# A nanobody loop on the helices of VNG_2008H

The surface that this nanobody covered on the DNA-binding protein VNG_2008H was formed by helices, a loop between them and a stretch of chain just beyond. It combined aliphatic side chains with several acidic groups and a loop arginine. The binder met it mainly through CDR3, its third complementarity-determining region.

Target sequence: MSGNPDDDRLEELRQRKKEQLKQQQQGGDAEREAQQQQAQQAEQQKQAMLKQNLTDGARKRLNTIRMSKPEFAEQAEQQVLALAQSGRVQGRIDEDQMKEILRELKPDSQSFNINRR

Starting binder: EVQLVESGGGVVQPGGSLRLSCAASGFTISRANMYWYRQAAGIERELIASIDSGGSTDYVDSVKGRFTISRDNSENTMYLQMNSLRAEDTGLYYCAKELDLPKFKFIDEDPIPVVWGQGTLVTVSS

The two are predicted to dock like this:
């Protein structure tokens, strides 16, 4: 309730600011929501493909790494899917094969074994 | 972690030259079989050059005589010298390290199982 010219001007400024923020929010919110939706769909598709192409043991090993080294796990997931989707791997990737891929991506062989690769 | 970072791409005129670099970390490049691939828009990634752990090189016919693969073991870096560039050489260029996966049985001999870099763009245009 304002009968003061200065109060009327302040209310106009608030209304412009509110509309500016609303337009900024609406544009940013809509794009952000679309990106979040696309990311969720991509992650769901990735998880479905991992389940389809990996045995439970292989998936468990990859999930263990995801909990401690999420960036490495992301790299490993991308490489595993590229291998599986090539159409050249026979069957599902099992736990021993998953360990082999992880060894090749993480070169740190802390165990010293003279008679192994 | 194994990582490959390509660089040296850019825009060049036909007949020009570029030298691509592939900085490797997490492994010793001289002990690996290494490859260069390229991908033009709408086409599958194709192998163009290789260097094995013994230093032996090979090239596809379309680049033979124009491209030279090499490596600098002290810098742990592989190179692709590209000369006499043509418009059809335009594409995203990837270096790749062969994966040693003896427990896998592959249906055929191609493709070679590799880990990729992110790629570096080469554009050949006037």
């Amino acid at each position: 309730m304002s009968g003061n010219p200065d109060d009327d001007r302040l209310e106009e400024l608030r209304q412009r600011k509110k509309e500016q923020l609303k337009q900024q929010q609406q544009g940013g919110d809509a794009e952000r929501e679309a990106q979040q939706q696309q990311a969720q769909q991509a992650e769901q598709q990735k998880q479905a493909m991992l389940k389809q192409n990996l045995t439970d043991g292989a998936r468990k090993r990859l999930n263990t790494i995801r909990m401690s080294k999420p960036e490495f796990a992301e790299q490993a997931e991308q490489q595993v899917l590229a291998l599986a989707q090539s159409g050249r791997v026979q069957g599902r990737i099992d736990e021993d094969q998953m360990k082999e891929i992880l060894r090749e991506l993480k070169p740190d062989s802390q165990s010293f074994n003279i008679n192994r690769r | 972690e194994v990582q490959l970072v390509e660089s040296g791409g850019g825009v060049v005129q036909p007949g020009g030259s570029l030298r691509l670099s592939c900085a490797a970390s997490g492994f010793t490049i001289s002990r690996a079989n290494m490859y260069w691939y390229r991908q033009a828009a709408g086409i599958e990634r194709e192998l163009i050059a290789s260097i094995d752990s013994g230093g032996s090189t090979d090239y596809v016919d379309s680049v033979k005589g124009r491209f030279t693969i090499s490596r600098d073991n002290s810098e742990n870096t592989m190179y692709l010298q590209m000369n006499s560039l043509r418009a059809e050489d335009t594409g995203l260029y990837y270096c790749a390290k062969e994966l040693d996966l003896p427990k896998f049985k592959f249906i055929d001999e191609d493709p070679i199982p590799v880990v990729w870099g992110q790629g570096t763009l080469v554009t050949v245009s006037s």

Every structure and every effect of a mutation was inferred by computation, not measured. Numbering runs sequentially along each chain, without an antibody scheme. Each candidate was built on the current lead, initially the starting binder, and compared with it.

## The acidic helix and the arginine loop

Against the target, D100E+P113E made for a far worse predicted binder. Binder D100 had formed a backbone hydrogen bond with target E104 despite their like charges, while binder P113 grazed target L83. The candidate could not be placed reliably. A longer acid beside E104, or a new charge beside a leucine, may have been responsible.

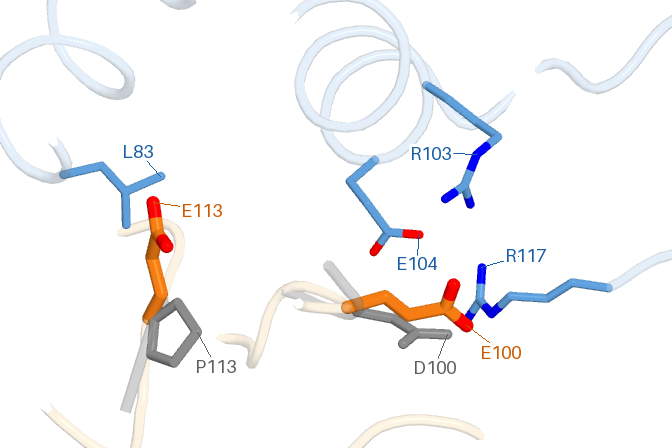
D100E+P113E laid onto the earlier pose near target L83, R103 and E104, with old side chains gray, new ones orange and target residues blue. Dashes in these pictures mark polar contacts in a single prediction; some don't hold up in repeat predictions, and the text doesn't count them.

As for D108F+V114N, the candidate was predicted to bind more loosely. Binder D108 had rested against target R88 in a salt bridge, which phenylalanine cannot form, whereas binder V114 had only brushed target Q79. No dependable model emerged, but the missing charge pair was a plausible cause.

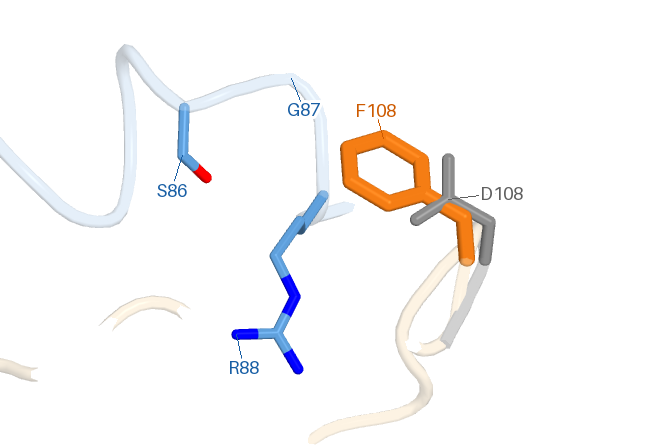
Binder mutation D108F beside target S86, G87 and R88.

K97R+F106E yielded a much looser binder in the prediction. Binder K97 had paired with target E104, and binder F106 had lain against target R88 and V89. The new arrangement was uncertain. Since arginine preserved the positive charge, exchanging an aromatic ring for a carboxylate seemed the more disruptive change.

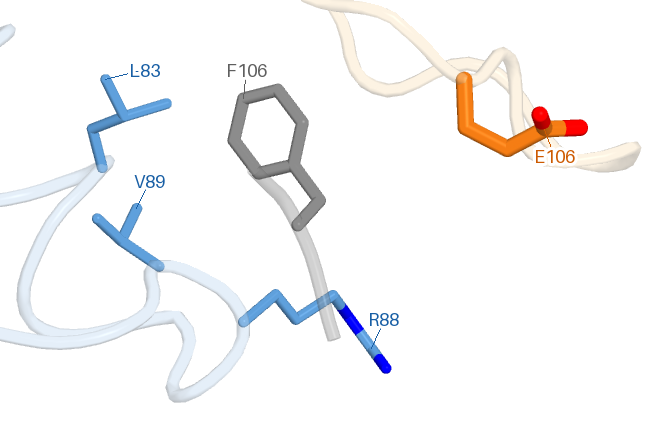
F106E superimposed on the earlier pose, with target L83, R88 and V89.

The D100N+I107R variant gained predicted affinity and became the current lead. Binder N100 kept the backbone hydrogen bond to target E104 without the opposing negative charge. Binder I107 had bonded to the backbone of target R88 and packed against R88 and Q90, but its arginine replacement found no stable partner, and neighboring packing also thinned. Relief of repulsion may have outweighed those losses, although the two mutations were not separated.

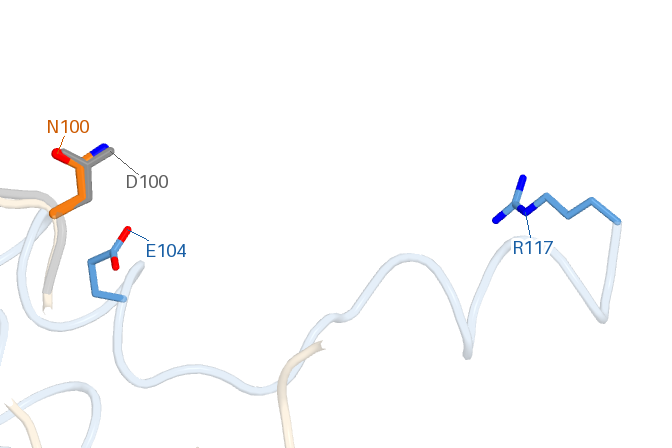
Binder mutation D100N with target E104 and R117.

With P102K+R107I, the binder was predicted to rank below the current lead. The restored isoleucine recovered its contacts with target R88 and Q90, and binder D108 formed a salt bridge with R88. Binder K102 made a backbone hydrogen bond to target E100 where proline had packed. Losing the proline's fit or rigidity perhaps cost more than the recovered contacts supplied.

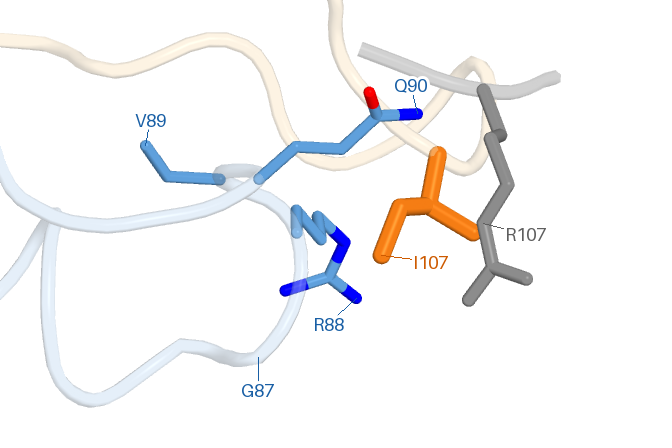
Binder mutation R107I along target G87, R88, V89 and Q90.

## The hydrophobic patch and its rim

L99V+N100G made for a far poorer binder in the calculations, with no trustworthy placement on the target. Binder L99 had lightly touched target Q79, E104 and L105, and binder N100 had bonded to E104. Glycine can still make backbone hydrogen bonds, so its flexibility, or the branching of valine near the main chain, may have disturbed the loop's shape.

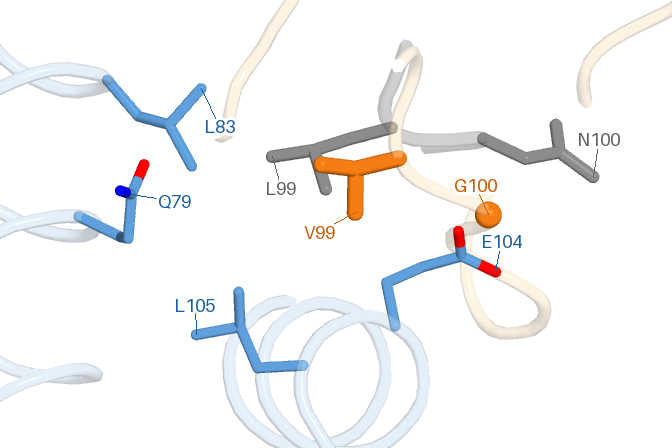
L99V+N100G laid onto the earlier pose beside target Q79, L83, E104 and L105.

In the case of L101Y+D110N, binding was predicted to be much looser. Binder L101 had nestled against target E100 and I101, while binder D110 had scarcely reached target R88. The candidate had no convincing pose. A bulky, polar-tipped ring may not have fitted the leucine's space, though removing an acid near R88 could also have mattered.

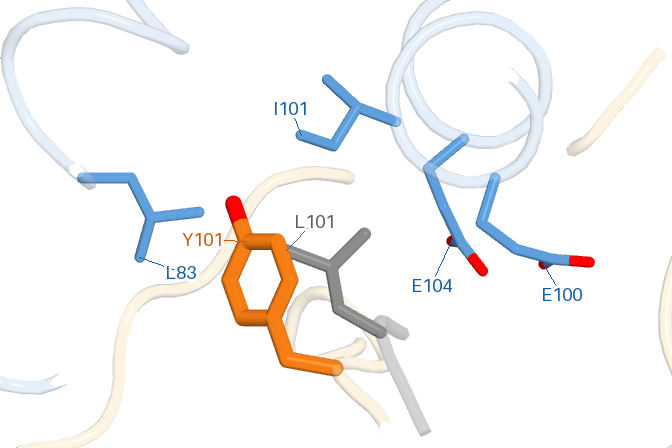
Binder mutation L101Y among target L83, E100, I101 and E104.

Applied to the current lead, E98R+K103I yielded a looser predicted binder. Binder position 98 remained at the fringe of target E104. Binder K103 had packed against target D96 and E100, with backbone hydrogen bonds to Q97 and E100; isoleucine added packing against Q97 but lost the bond to it. Extra hydrocarbon may have been a poor exchange on this polar, acidic rim.

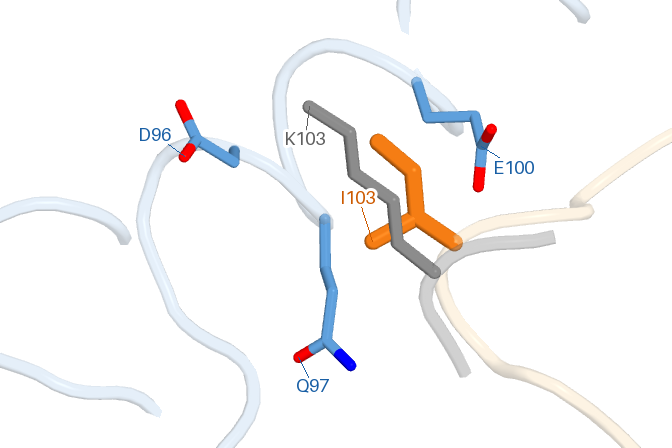
Binder mutation K103I against target D96, Q97 and E100.

The F104Y+P113L variant lost a great deal of predicted affinity and could not be positioned with confidence. Binder F104 had sat against target I93, Q97 and I101, whereas binder P113 had only skimmed target L83. Burying a tyrosine hydroxyl in a largely nonpolar site could have been costly, as could freeing the backbone that proline had constrained.

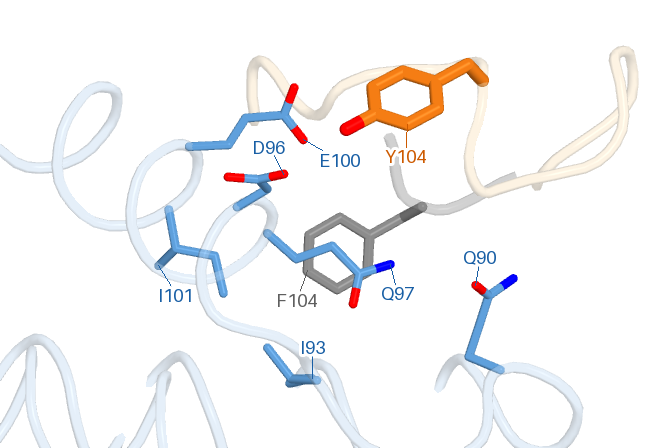
F104Y superimposed on the earlier pose near target I93, Q97 and I101.

With F106W+V114F, the binder was expected to fall below the current lead. Binder F106 had only grazed target L83, but tryptophan packed against both L83 and R88. Binder position 114 advanced from a marginal contact with target Q79 to a backbone hydrogen bond. These gains did not explain the decline, although binder E1 also came near the like-charged target E71.

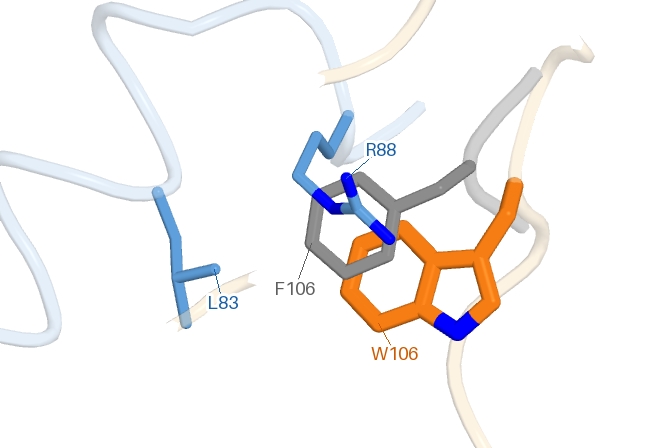
F106W beside target L83 and R88, with the old binder laid onto the new pose.

Against the target, R107E+P113A made for a worse modelled binder. Binder R107 had lacked a stable partner, and glutamate only just reached target R88. Binder A113 packed against target L83 more fully than proline had, while binder L99 gained packing and binder D108 a salt bridge. The contacts left the result unexplained; added negative charge or a more flexible loop were possible causes.

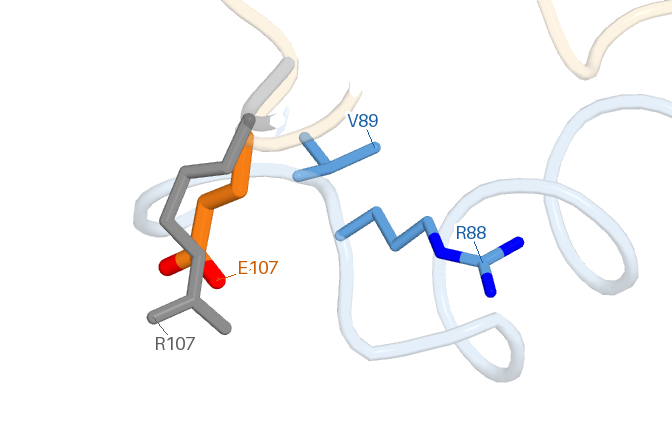
Binder mutation R107E near target R88 and V89.

As for K103S+E109W, the candidate was predicted to bind about as well as the current lead, and it was not carried forward. Binder S103 gave up the lysine's packing and its bond to target Q97, but kept the backbone hydrogen bond to target E100 and added another hydrogen bond there, perhaps in compensation. Binder position 109 made no lasting contact as either residue.

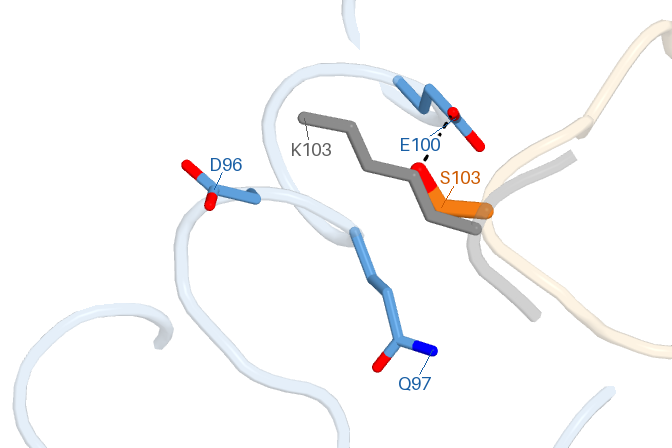
Binder mutation K103S beside target D96, Q97 and E100.

N100K+F104W yielded a tighter predicted binder, which became the current lead. Binder W104 retained the phenylalanine's contacts with target I93, Q97 and I101, reached L83 and V89 as well, and hydrogen-bonded to the backbone of Q97. An indole offers both a broad nonpolar face and an NH donor, which appeared to suit this site. Binder K100 kept the backbone bond to target E104 and brought positive charge near the acidic helix, so either mutation could have contributed.

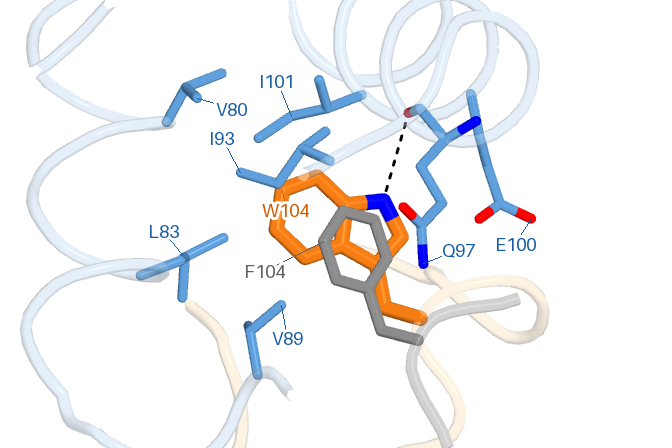
Binder mutation F104W amid target L83, V89, I93, Q97 and I101.

The L101I+K103G variant suffered a large loss of computed affinity, leaving no reliable pose. Binder L101 had contacted target E100 and I101, and binder K103 had lain along target D96, Q97 and E100. Moving the leucine's branch point and removing the lysine's side chain may together have unsettled the segment leading into binder W104.

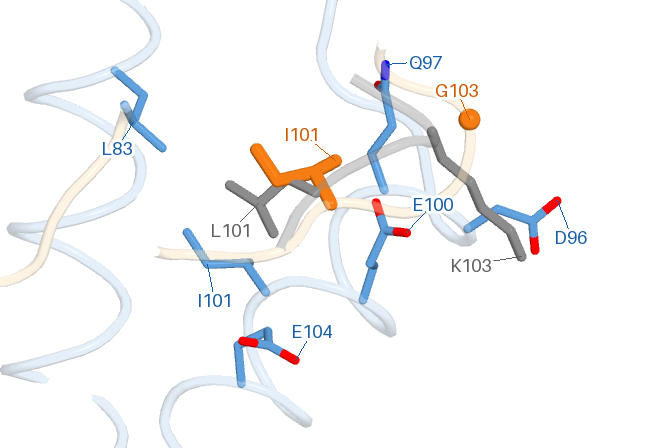
L101I+K103G laid onto the earlier pose, with target D96, Q97, E100 and I101.

## The CDR1 edge and the CDR3 core

With F27Y+P102A, the binder was predicted to rank below the current lead. In CDR1, binder position 27 traded a faint contact with target D108 for an equally faint one with target E104. Binder A102, like lysine before it, replaced the proline's packing against target E100 with a backbone hydrogen bond, again suggesting that the ring was useful.

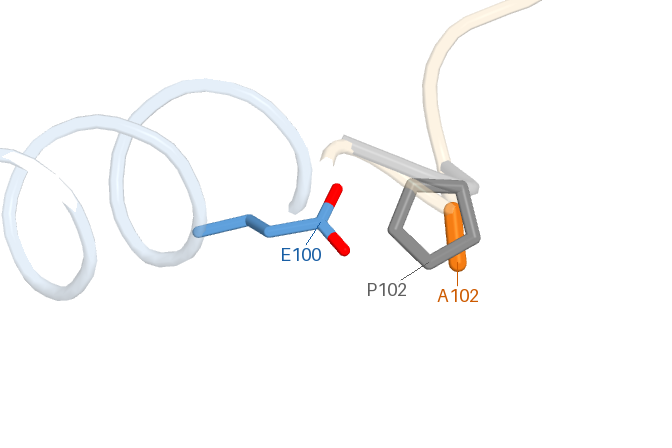
Binder mutation P102A next to target E100.

P102E+W104F made for a worse binder in the prediction. Binder E102 also swapped packing for a backbone hydrogen bond, and it set a negative charge beside target E100. Binder F104 lost the tryptophan's contact with target L83 and its bond to target Q97, although binder L101 now reached L83. Both mutations were plausible liabilities.

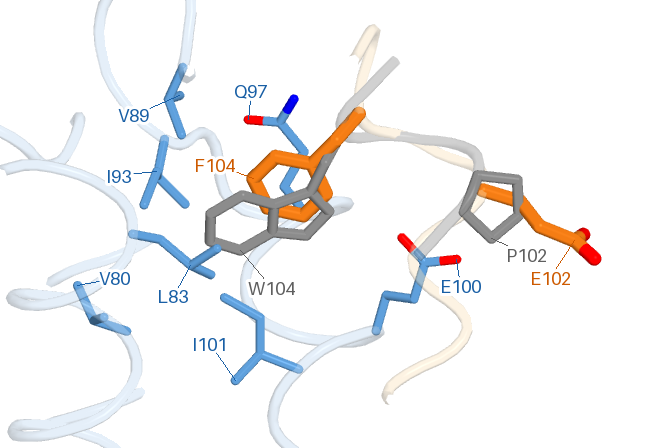
Binder mutations P102E+W104F with target L83, V89, I93, Q97, E100 and I101.

In the case of K100H+W104L, the candidate was modelled as binding far more loosely, and its pose shifted. Binder H100 preserved the backbone bond to target E104, though histidine is mostly uncharged at neutral pH. Binder L104 still touched target V89 and Q97 but lost L83, I93, I101 and the hydrogen bond. Leucine probably underfilled the site, and new bonds to target G87 and Q90 did not make up the difference.

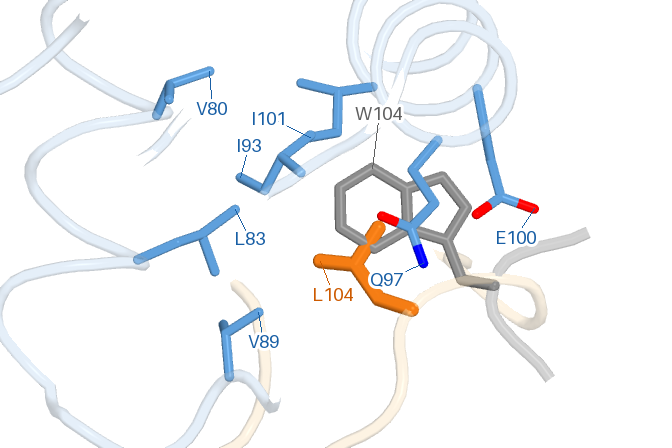
Binder mutation W104L among target L83, V89, I93, Q97 and I101.

F27N+P111F yielded a tighter predicted binder and became the current lead. Where binder F27 had merely brushed target D108, asparagine packed against it and hydrogen-bonded to the backbone of target K106. Binder F111 gave up the proline's backbone bond to target R88 but packed against both R88 and L83. Binder K105 and R107 gained bonds to the backbone of that target loop, while some helix contacts disappeared, including the salt bridge from binder K97 to target E104. A better fit at either edge could have explained the gain.

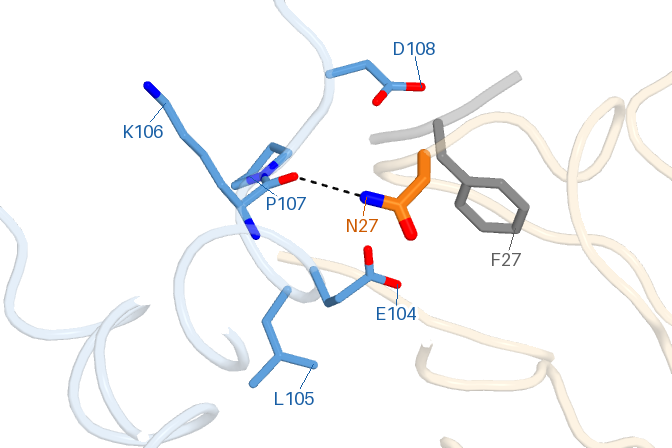
Binder mutation F27N beside target K106, P107 and D108.

## The interface as a whole

The best design carried F27N+D100K+F104W+I107R+P111F relative to the start. It was predicted to be a far better binder than the starting sequence, with moderate confidence in the modelled interface.

Final binder: EVQLVESGGGVVQPGGSLRLSCAASGNTISRANMYWYRQAAGIERELIASIDSGGSTDYVDSVKGRFTISRDNSENTMYLQMNSLRAEDTGLYYCAKELKLPKWKFRDEDFIPVVWGQGTLVTVSS

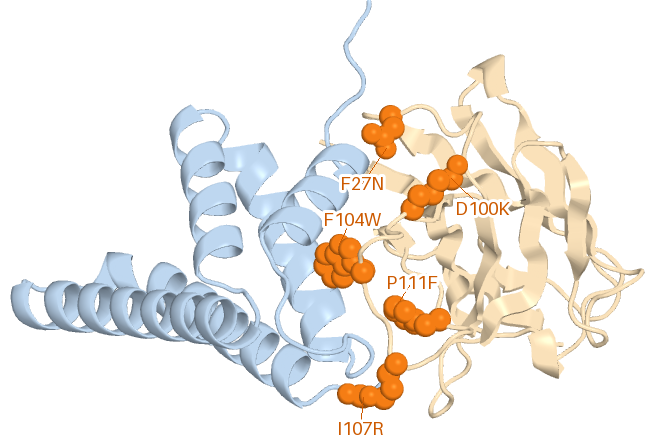
The whole final complex, with the target pale blue, the binder pale orange and side chains that differ from the start as orange spheres.

Because mutations came in pairs, preferences at single positions remained inferences. The predictions favored an interface centered on binder positions 100 to 104. Tryptophan at 104 spanned target L83, V89, I93 and I101 while bonding to the backbone of Q97. Binder L101 and P102 supplied compact packing against the helix. Facing the target's acids, binder position 100 did well with asparagine or lysine, and position 103 with lysine or serine.

Along the target loop around R88, the predictions favored backbone pairing through binder positions 105 and 107, phenylalanines at 106 and 111, and an aspartate at 108 to meet the arginine. At the CDR1 edge, they favored a small hydrogen-bonding amide at binder position 27.

They disfavored candidates that placed glutamate at binder positions 100, 102, 106, 107 or 113, put glycine into the central segment, or replaced L101, P102 or P113. Leucine and tyrosine at binder position 104 both accompanied large predicted losses. Additional contacts alone were an unreliable guide: the favored designs appeared to fill the hydrophobic patch while preserving the shape of CDR3 and keeping negative charge away from the acidic helix.